User: The target is a bacterial DUF1653 domain-containing protein.
Target sequence: MAYMHKNSKGESYYLHGRMVTLRGGLKLKIFYFARKPKGKDEIEAIPDGYKVVENKRTGLPMLKKAK
Starting nanobody, numbered sequentially: QVQLVESGGGLVQAGGSLRLSCAASGRTFNINIMGWFRQAQGKEREFVATIYFNLDKIYYTNSVKGRFTISRDDATNTVYLQMNSLKPEDTAIYYCAALAFLVNTEDGDLRIPEYWGQGTQVTVSS

Predicted starting complex, target first:
């Protein structure tokens, strides 16, 4: 089950993670929120050391390093 | 669209230093990762250094650790690569790259377009 964040506008967002490969061979895990759980790539909890911040204009959440 | 413009390349003697800059312009609010890649003559483009902005994660390829430092100026959407203790093997065209995270919030579809600068030549003489 994906971690759910309800933004300041009452909208539900679900946390996902995906591995991407950059040109030149670097692999990174990226995190993003979407309005619906996709059934794959879902992350059940905020990774340790991170918090959710919200775009003030749109309400879109994103992960940010805690302190 | 995002445009990336590199600057700061040039010719330097071994042991010297250079500071590269990459300014991003256009639709920059979706950019989550920026970094530097390089391509030596006759070789494939290789990773040098990246910053994943909100996670405050920085990655370096092993051959530059302790010599190169990537940093970011949040106010100007500019990243820098401070290159110290340069060696002839660092000679290459250095490219700035950026990844934007485009999420369709209705269906959750994620696209990650890559943007690249034109490159700046760094030449380290022995």
């Amino acid at each position: 089950m994906a971690y759910m964040h309800k933004n300041s506008k009452g909208e539900s967002y679900y946390l996902h993670g995906r591995m991407v490969t950059l040109r030149g061979g670097l692999k990174l895990k990226i995190f993003y929120f979407a309005r619906k759980p996709k059934g794959k790539d879902e992350i059940e909890a905020i990774p340790d050391g991170y918090k959710v911040v919200e775009n003030k204009r749109t309400g879109l959440p994103m992960l940010k390093k805690a302190k | 669209q995002v445009q990336l413009v590199e600057s700061g390349g040039g010719l330097v003697q071994a042991g010297g230093s250079l500071r590269l800059s990459c300014a991003a312009s256009g639709r920059t609010f979706n950019i989550n990762i920026m970094g530097w890649f390089r391509q030596a003559q006759g070789k494939e483009r290789e990773f040098v250094a990246t910053i994943y902005f909100n996670l405050d994660k920085i990655y370096y390829t092993n051959s530059v650790k302790g010599r190169f430092t990537i940093s970011r100026d949040d106010a100007t959407n500019t990243v820098y690569l401070q290159m110290n203790s340069l060696k002839p093997e660092d000679t290459a065209i250095y490219y700035c790259a950026a990844l934007a995270f485009l999420v369709n919030t209705e269906d959750g579809d994620l696209r990650i377009p890559e943007y690249w600068g034109q490159g700046t030549q760094v030449t380290v003489s022995s």
Every effect on binding discussed here comes from a computed score of the interface, and the structures are computed too; nothing is measured.

User: Briefly: F101L, G108H and E114D, all in CDR3, and predicted binding?

Model: Improves it, by prediction. L101 still rests against the target's I30, as F101 does. H108 lies along the target's R35 and K36, where G108 offers only a backbone hydrogen bond to K38. D114 hardly reaches the target's R23, which E114 holds in a salt bridge. Elsewhere, D109 gains a salt bridge with the target's R18. The likely benefit is the added side-chain contact and charge pairing, but the three mutations come together, so none earns the credit alone. All three carry forward into the parent sequence.

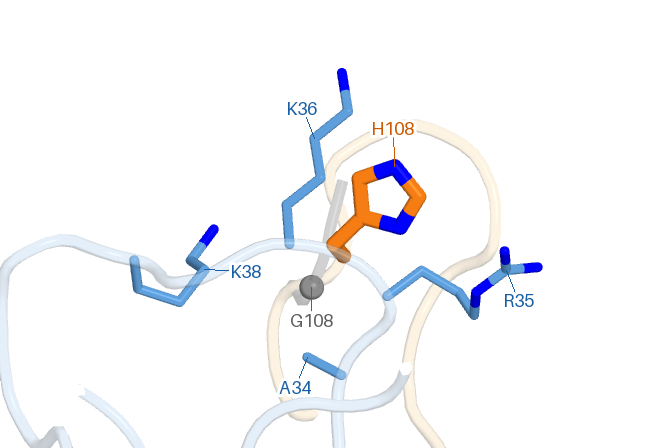
G108H in close-up, with the old side chain gray, the new one orange, and target residues A34, R35, K36 and K38 blue. Each close-up shows one of several predicted models, with close polar atoms joined by dashes; the text counts only contacts that most of the models share.

User: Could you give me your verdict on I33L (CDR1), L55H (CDR2) and V103G (CDR3): a help, a hindrance, or neither for predicted binding?

Model: A hindrance, and a large one in the prediction. In the parent sequence, I33 touches the target's I30, L55 sits among F31, Y50 and L63, and V103 meets Y32 and A34. The variant yields no reliable model, so its new contacts can't be read. A plausible reason is lost greasy contact: histidine is more polar than leucine, and glycine has no side chain. The parent sequence stays as it was.

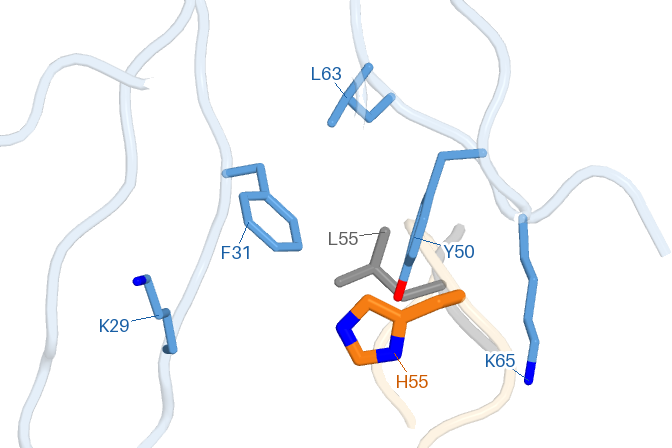
L55H in close-up, with target residues K29, F31, Y50, L63 and K65.

User: Does L99F with D114E, both in CDR3, reduce predicted binding to the target?

Model: No, it is predicted to increase it. F99 keeps the contact L99 has with the target's L22, now through an aromatic ring. E114 regains the salt bridge with the target's R23 that D114 is too short to make well, and the binder's own R45 no longer crowds that same positive charge. Better charge pairing at R23 probably contributes, though L99F is not tested separately. Both mutations join the parent sequence, so position 114 is back to its starting glutamate.

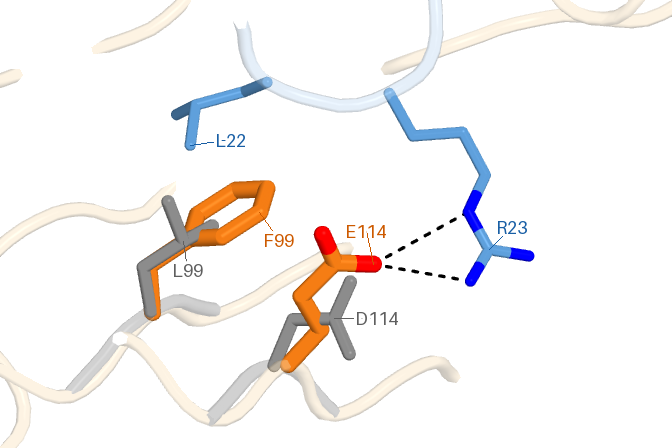
L99F and D114E in close-up, with target residues L22 and R23.

User: Is the variant with T50N (CDR2) and D109L (CDR3) a stronger or weaker predicted binder than the parent sequence?

Model: Much weaker, according to the model. N50 still touches the target's L26, as T50 does. D109, however, forms salt bridges with the target's R18 and K38, and L109 makes no lasting contact. The neighbouring L110 also loses its backbone hydrogen bond to R18. Leucine cannot pair with two positive charges, which likely explains much of the drop, although T50N may add to it. The parent sequence is unchanged.

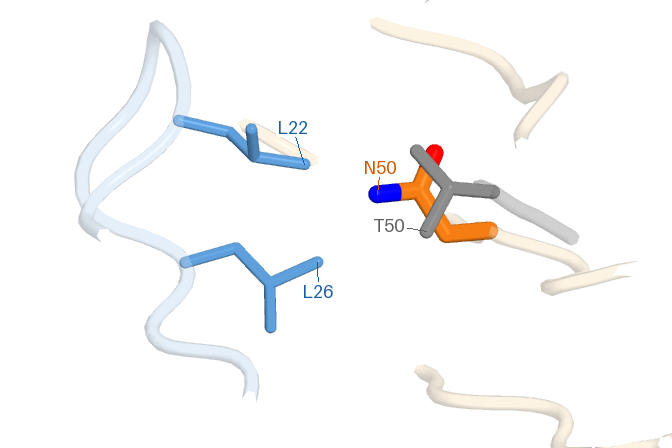
T50N in close-up, with target residues L22 and L26.

User: Briefly: F99W, L101I and D109Y, all in CDR3, and predicted binding?

Model: Impairs it badly, by prediction. The parent sequence has F99 on the target's L22, L101 on I30, and D109 paired with R18 and K38. The variant has no dependable modelled position, so its contacts say little. Tyrosine carries no negative charge to offer R18 and K38, which may be part of the problem, but the three mutations can't be separated. None is kept.

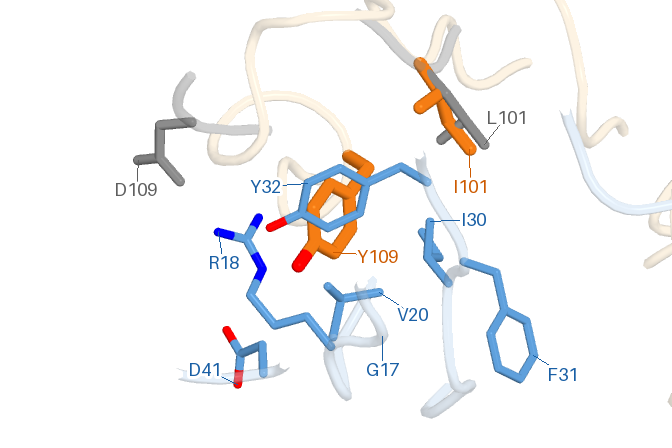
D109Y and L101I laid onto the parent's pose, with target residues G17, R18, V20, I30, F31, Y32 and D41.

User: Could you give me your verdict on N32S (CDR1) and D56E (CDR2): a help, a hindrance, or neither for predicted binding?

Model: A help, in the prediction. Neither N32 nor S32 makes a lasting contact with the target. D56 and E56 both lie against the target's K65, and glutamate keeps the negative charge beside that lysine. The listed contacts are otherwise the same, so they don't explain the gain. Both mutations carry forward into the parent sequence.

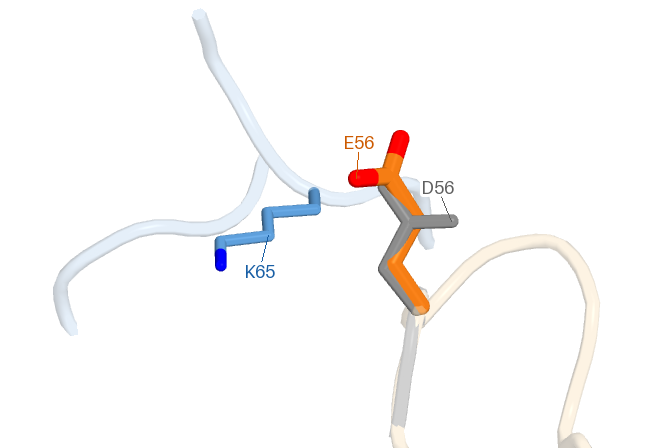
D56E in close-up, with target residue K65.

User: Does H108G with D109G, side by side in CDR3, reduce predicted binding to the target?

Model: Yes, it is predicted to reduce it. H108 lies against the target's R35 and K36, and D109 pairs with R18 and K38. Both glycines keep only faint contact. D107 gains a backbone hydrogen bond to K38, and F47 touches G24, but the score still falls. Glycine has no side chain to fill space or carry charge, which fits the loss. The parent sequence stands.

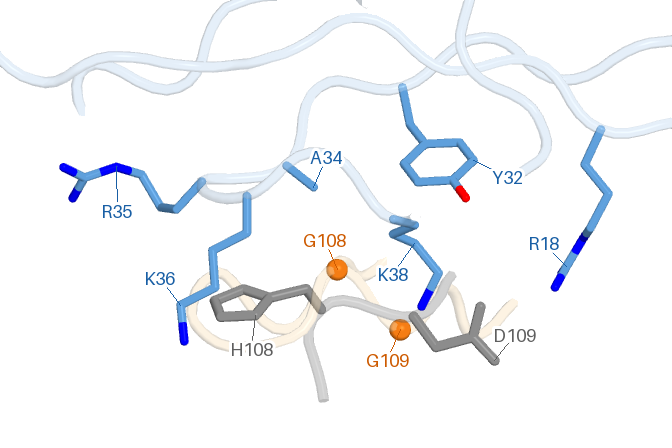
H108G and D109G in close-up, with target residues R18, Y32, A34, R35, K36 and K38.

User: Is the variant with L101F and E106D, both in CDR3, a stronger or weaker predicted binder than the parent sequence?

Model: Weaker, by prediction. F101 stays on the target's I30, just as L101 does. E106 has no lasting contact, and D106 only grazes the target's K36. T105 newly touches R35, but D109 loses its salt bridge with R18. That lost pairing is a likely cost, though the contacts don't show which mutation brings it about. Neither is kept.

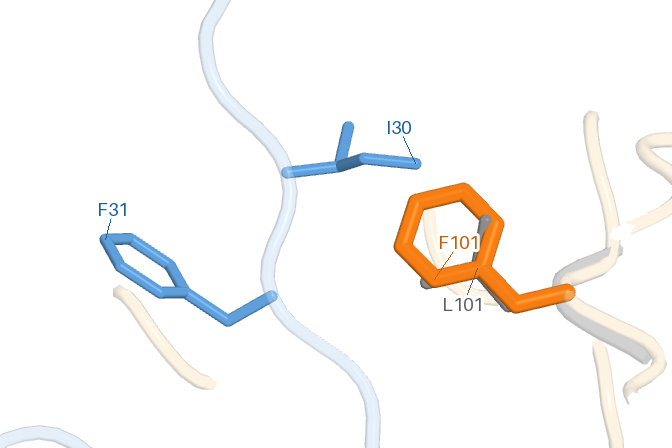
L101F in close-up, with target residues I30 and F31.

User: Briefly: F29D (CDR1), L101F and D109R (both CDR3), and predicted binding?

Model: Impairs it severely, by prediction. F29 only brushes the target's R57, L101 sits on I30, and D109 pairs with R18 and K38. No trustworthy pose emerges for the variant. D109R puts a positive charge where the target already has two, so repulsion is a reasonable suspect, but the other mutations can't be cleared. The parent sequence remains.

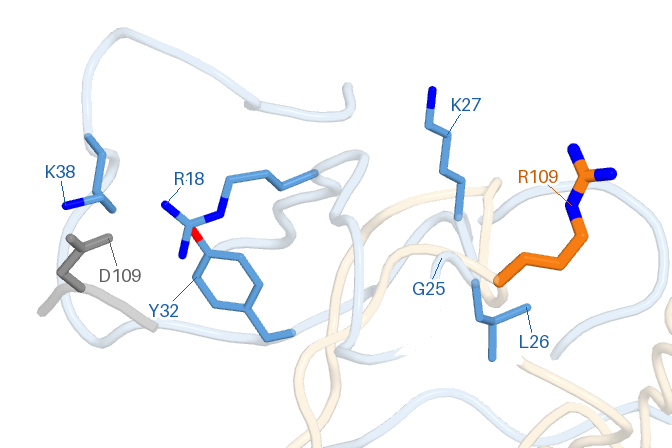
D109R laid onto the parent's pose, with target residues R18, G25, L26, K27, Y32 and K38.

User: Could you give me your verdict on L101F with T105P, both in CDR3: a help, a hindrance, or neither for predicted binding?

Model: A hindrance, and a large one in the model. F101 keeps its contact with the target's I30, and residue 105 has no lasting contact either way. Yet the binder settles differently: Y52 loses its hydrogen bond to the backbone of F31, N54 leaves K64, and V103 leaves A34. Proline is rigid and may disturb the loop, but this pair alone can't prove it. Neither mutation is kept.

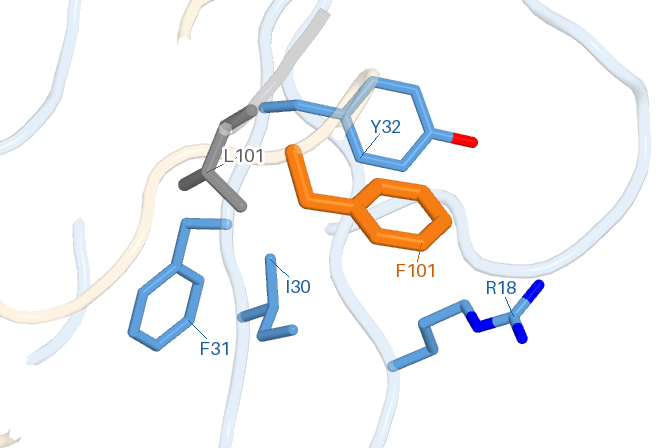
L101F in close-up, with target residues R18, I30, F31 and Y32.

User: Does the CDR3 trio F99W, L101I and E114Y reduce predicted binding to the target?

Model: Yes, it is predicted to reduce it greatly. W99 still covers the target's L22, and I101 touches both I30 and Y32. Y114 rests against R23 but cannot form the salt bridge E114 makes. The binder also moves, and contacts from H108 to K36 and from D109 to R18 disappear. Losing charge pairs likely hurts, with the blame shared among three mutations. The parent sequence holds its place.

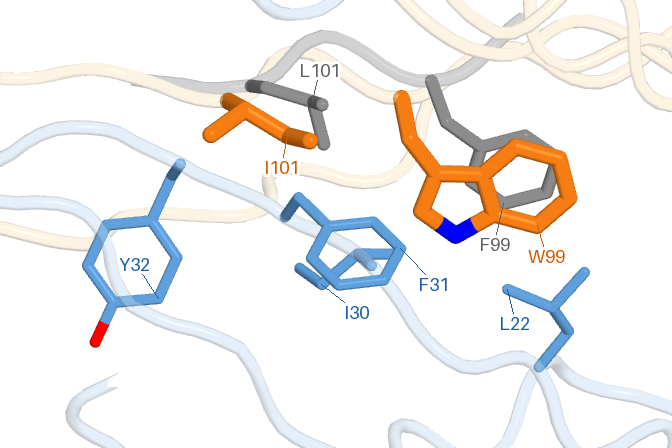
L101I and F99W in close-up, with target residues L22, I30, F31 and Y32.

User: Is the variant with F53I (CDR2) and L101F (CDR3) a stronger or weaker predicted binder than the parent sequence?

Model: Weaker, by prediction. Residue 53 makes no lasting contact before or after, and F101 stays on the target's I30. The changes appear elsewhere: D109 loses its salt bridge with R18, and the binder's R27 comes near the target's R57, positive against positive. Those charge effects probably outweigh the new contacts from I33 and H108. The parent sequence is retained.

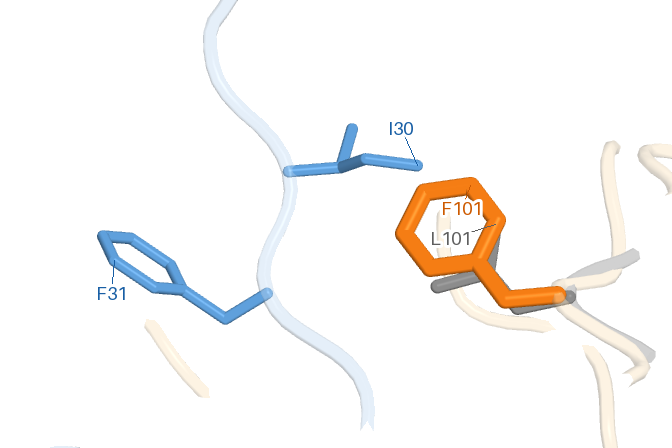
L101F in close-up, with target residues I30 and F31.

User: Briefly: I33L (CDR1) and Y52Q (CDR2), and predicted binding?

Model: Impairs it, by prediction. L33 sits on the target's L28, which I33 only lightly meets. Y52 covers L28 and I30 and hydrogen-bonds to the backbone of F31; Q52 keeps only a hydrogen bond, to the backbone of K29. Glutamine lacks tyrosine's aromatic surface, a likely part of the loss. D109's link to R18 goes as well. Neither mutation is adopted.

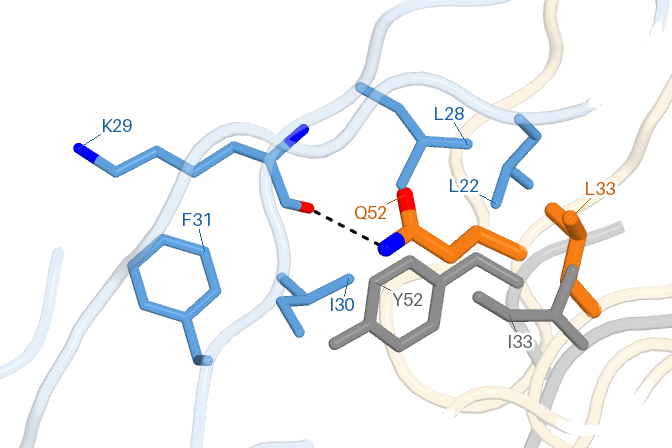
Y52Q and I33L in close-up, with target residues L22, L28, K29, I30 and F31.

User: Could you give me your verdict on Y52M (CDR2) with L110A (CDR3): a help, a hindrance, or neither for predicted binding?

Model: A hindrance, and a large one in the prediction. M52 still touches the target's L28 but loses I30 and the hydrogen bond to F31. A110 keeps its backbone hydrogen bond to R18 and its contact with Y32, but no longer covers R18 or I30. Both new side chains do less than the old ones, and alanine is simply smaller than leucine. The parent sequence is kept.

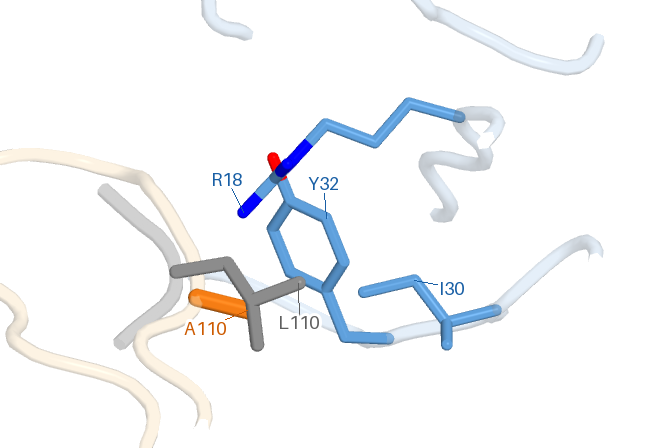
L110A in close-up, with target residues R18, I30 and Y32.

User: Does Y52I with L55Q, both in CDR2, reduce predicted binding to the target?

Model: Yes, it is predicted to reduce it greatly. I52 retains the target's L28 but gives up I30 and the hydrogen bond to F31. Q55 stays near F31 and Y50 and gains a hydrogen bond to the backbone of K29, but loses L63. Isoleucine has no polar group to replace tyrosine's, and glutamine suits a greasy neighbour like L63 poorly. D109 also loses R18. Neither mutation goes forward.

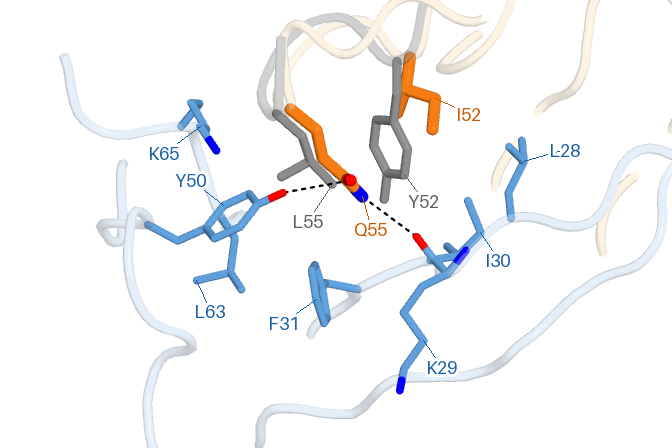
L55Q and Y52I in close-up, with target residues L28, K29, I30, F31, Y50, L63 and K65.

User: Is the variant with L55M (CDR2) and E114D (CDR3) a stronger or weaker predicted binder than the parent sequence?

Model: Much weaker, by prediction. L55 sits among the target's F31, Y50 and L63, and E114 pairs with R23. Both replacements are mild, yet the model can't place the variant reliably. Aspartate's shorter reach towards R23 may matter, but the contacts don't explain so large a drop. The parent sequence stays.

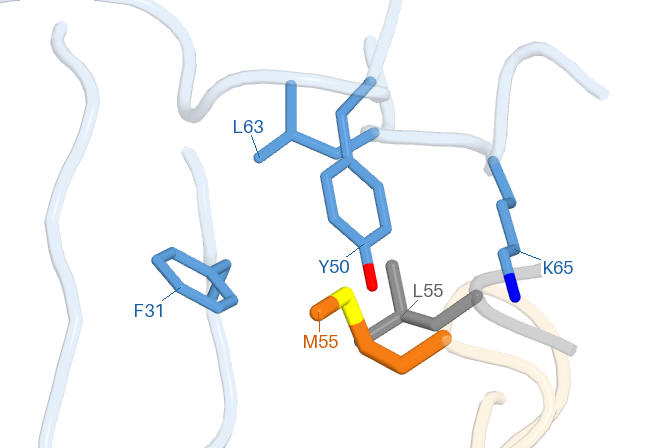
L55M in close-up, with target residues F31, Y50, L63 and K65.

User: Briefly: F29S (CDR1), F53I (CDR2) and T105P (CDR3), and predicted binding?

Model: Impairs it severely, by prediction. In the parent sequence F29 only grazes the target's R57, while F53 and T105 have no lasting contact. With no dependable pose for the variant, the contacts can't account for the result. An effect on loop shape is possible, but remains a guess. None of the three is kept.

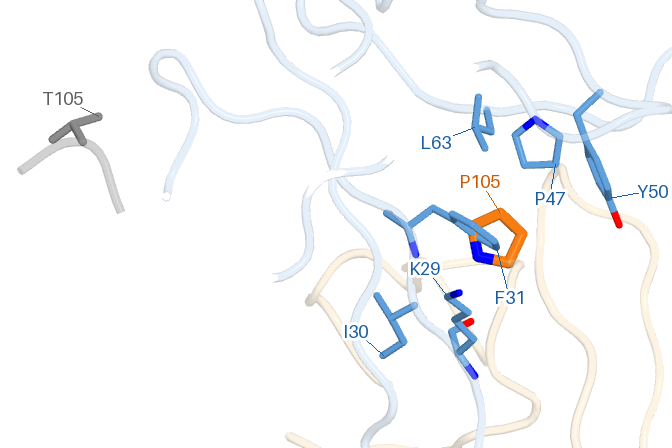
T105P laid onto the parent's pose, with target residues K29, I30, F31, P47, Y50 and L63.

User: Could you give me your verdict on L101F, T105P and E106D, all in CDR3: a help, a hindrance, or neither for predicted binding?

Model: A hindrance, again a large one in the prediction. F101 still meets the target's I30, and residues 105 and 106 make no lasting contact. But V103 loses A34, and D109 loses its salt bridges with both R18 and K38. L101F with E106D alone is predicted to cost less, so adding T105P makes matters worse. Proline's rigidity probably disturbs the loop that positions D109. The parent sequence is unchanged.

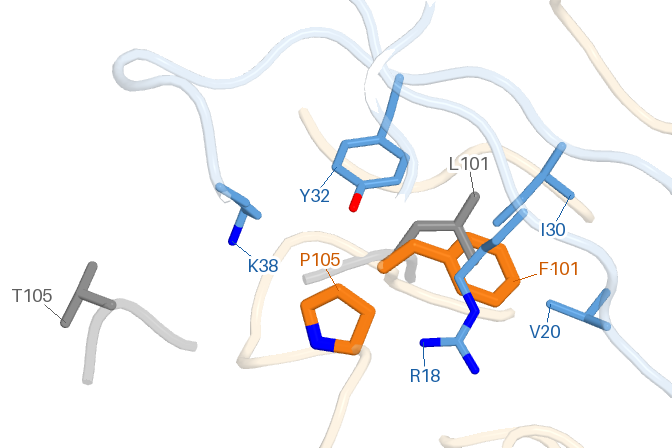
L101F and T105P, with the old binder laid onto the new pose and target residues R18, V20, I30, Y32 and K38.

User: Which sequence is best overall?

Model: The parent sequence from the N32S and D56E round, predicted to bind far better than the start. It carries N32S, D56E, L99F, F101L and G108H, with E114 as in the starting nanobody.
Best sequence: QVQLVESGGGLVQAGGSLRLSCAASGRTFNISIMGWFRQAQGKEREFVATIYFNLEKIYYTNSVKGRFTISRDDATNTVYLQMNSLKPEDTAIYYCAAFALLVNTEDHDLRIPEYWGQGTQVTVSS

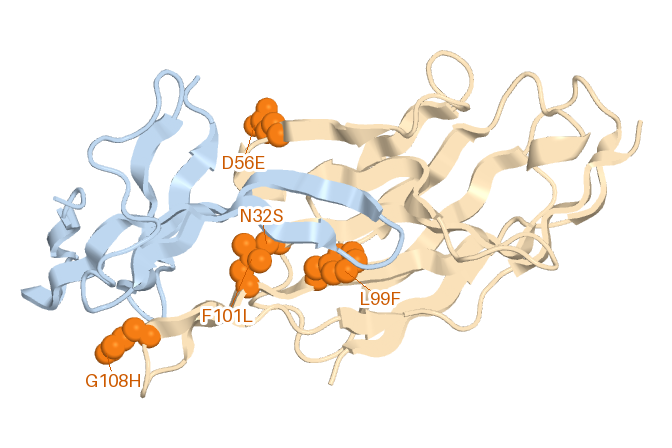
The whole final complex, with the target pale blue, the binder pale orange, and the side chains that differ from the start as orange spheres.

User: So what does this target want from a binder?

Model: The predictions favor greasy side chains over its nonpolar strands, ringed by negative charges that meet its arginines and lysines. Among the greasy positions, F99 covers L22, L101 covers I30, V103 meets Y32 and A34, L110 spans R18, I30 and Y32, and L55 sits among F31, Y50 and L63. Y52 adds both aromatic surface and a hydrogen bond; glutamine, methionine and isoleucine there all appear in weaker variants.

For charge, keep an acid at 109 for R18 and K38: leucine, tyrosine, glycine and arginine all appear in losing combinations. Glutamate at 114 looks the better fit for R23, though aspartate also appears in one improved combination. An acid at 56 suits K65, and histidine at 108 gives more contact than glycine.

Avoid proline at 105, the best-isolated warning here. Be wary of phenylalanine at 101: it keeps its contact with I30 wherever the pose is readable, yet every variant that introduces it scores lower, always alongside other mutations. Most of these lessons come from combined mutations, so they are leads to test, not settled rules.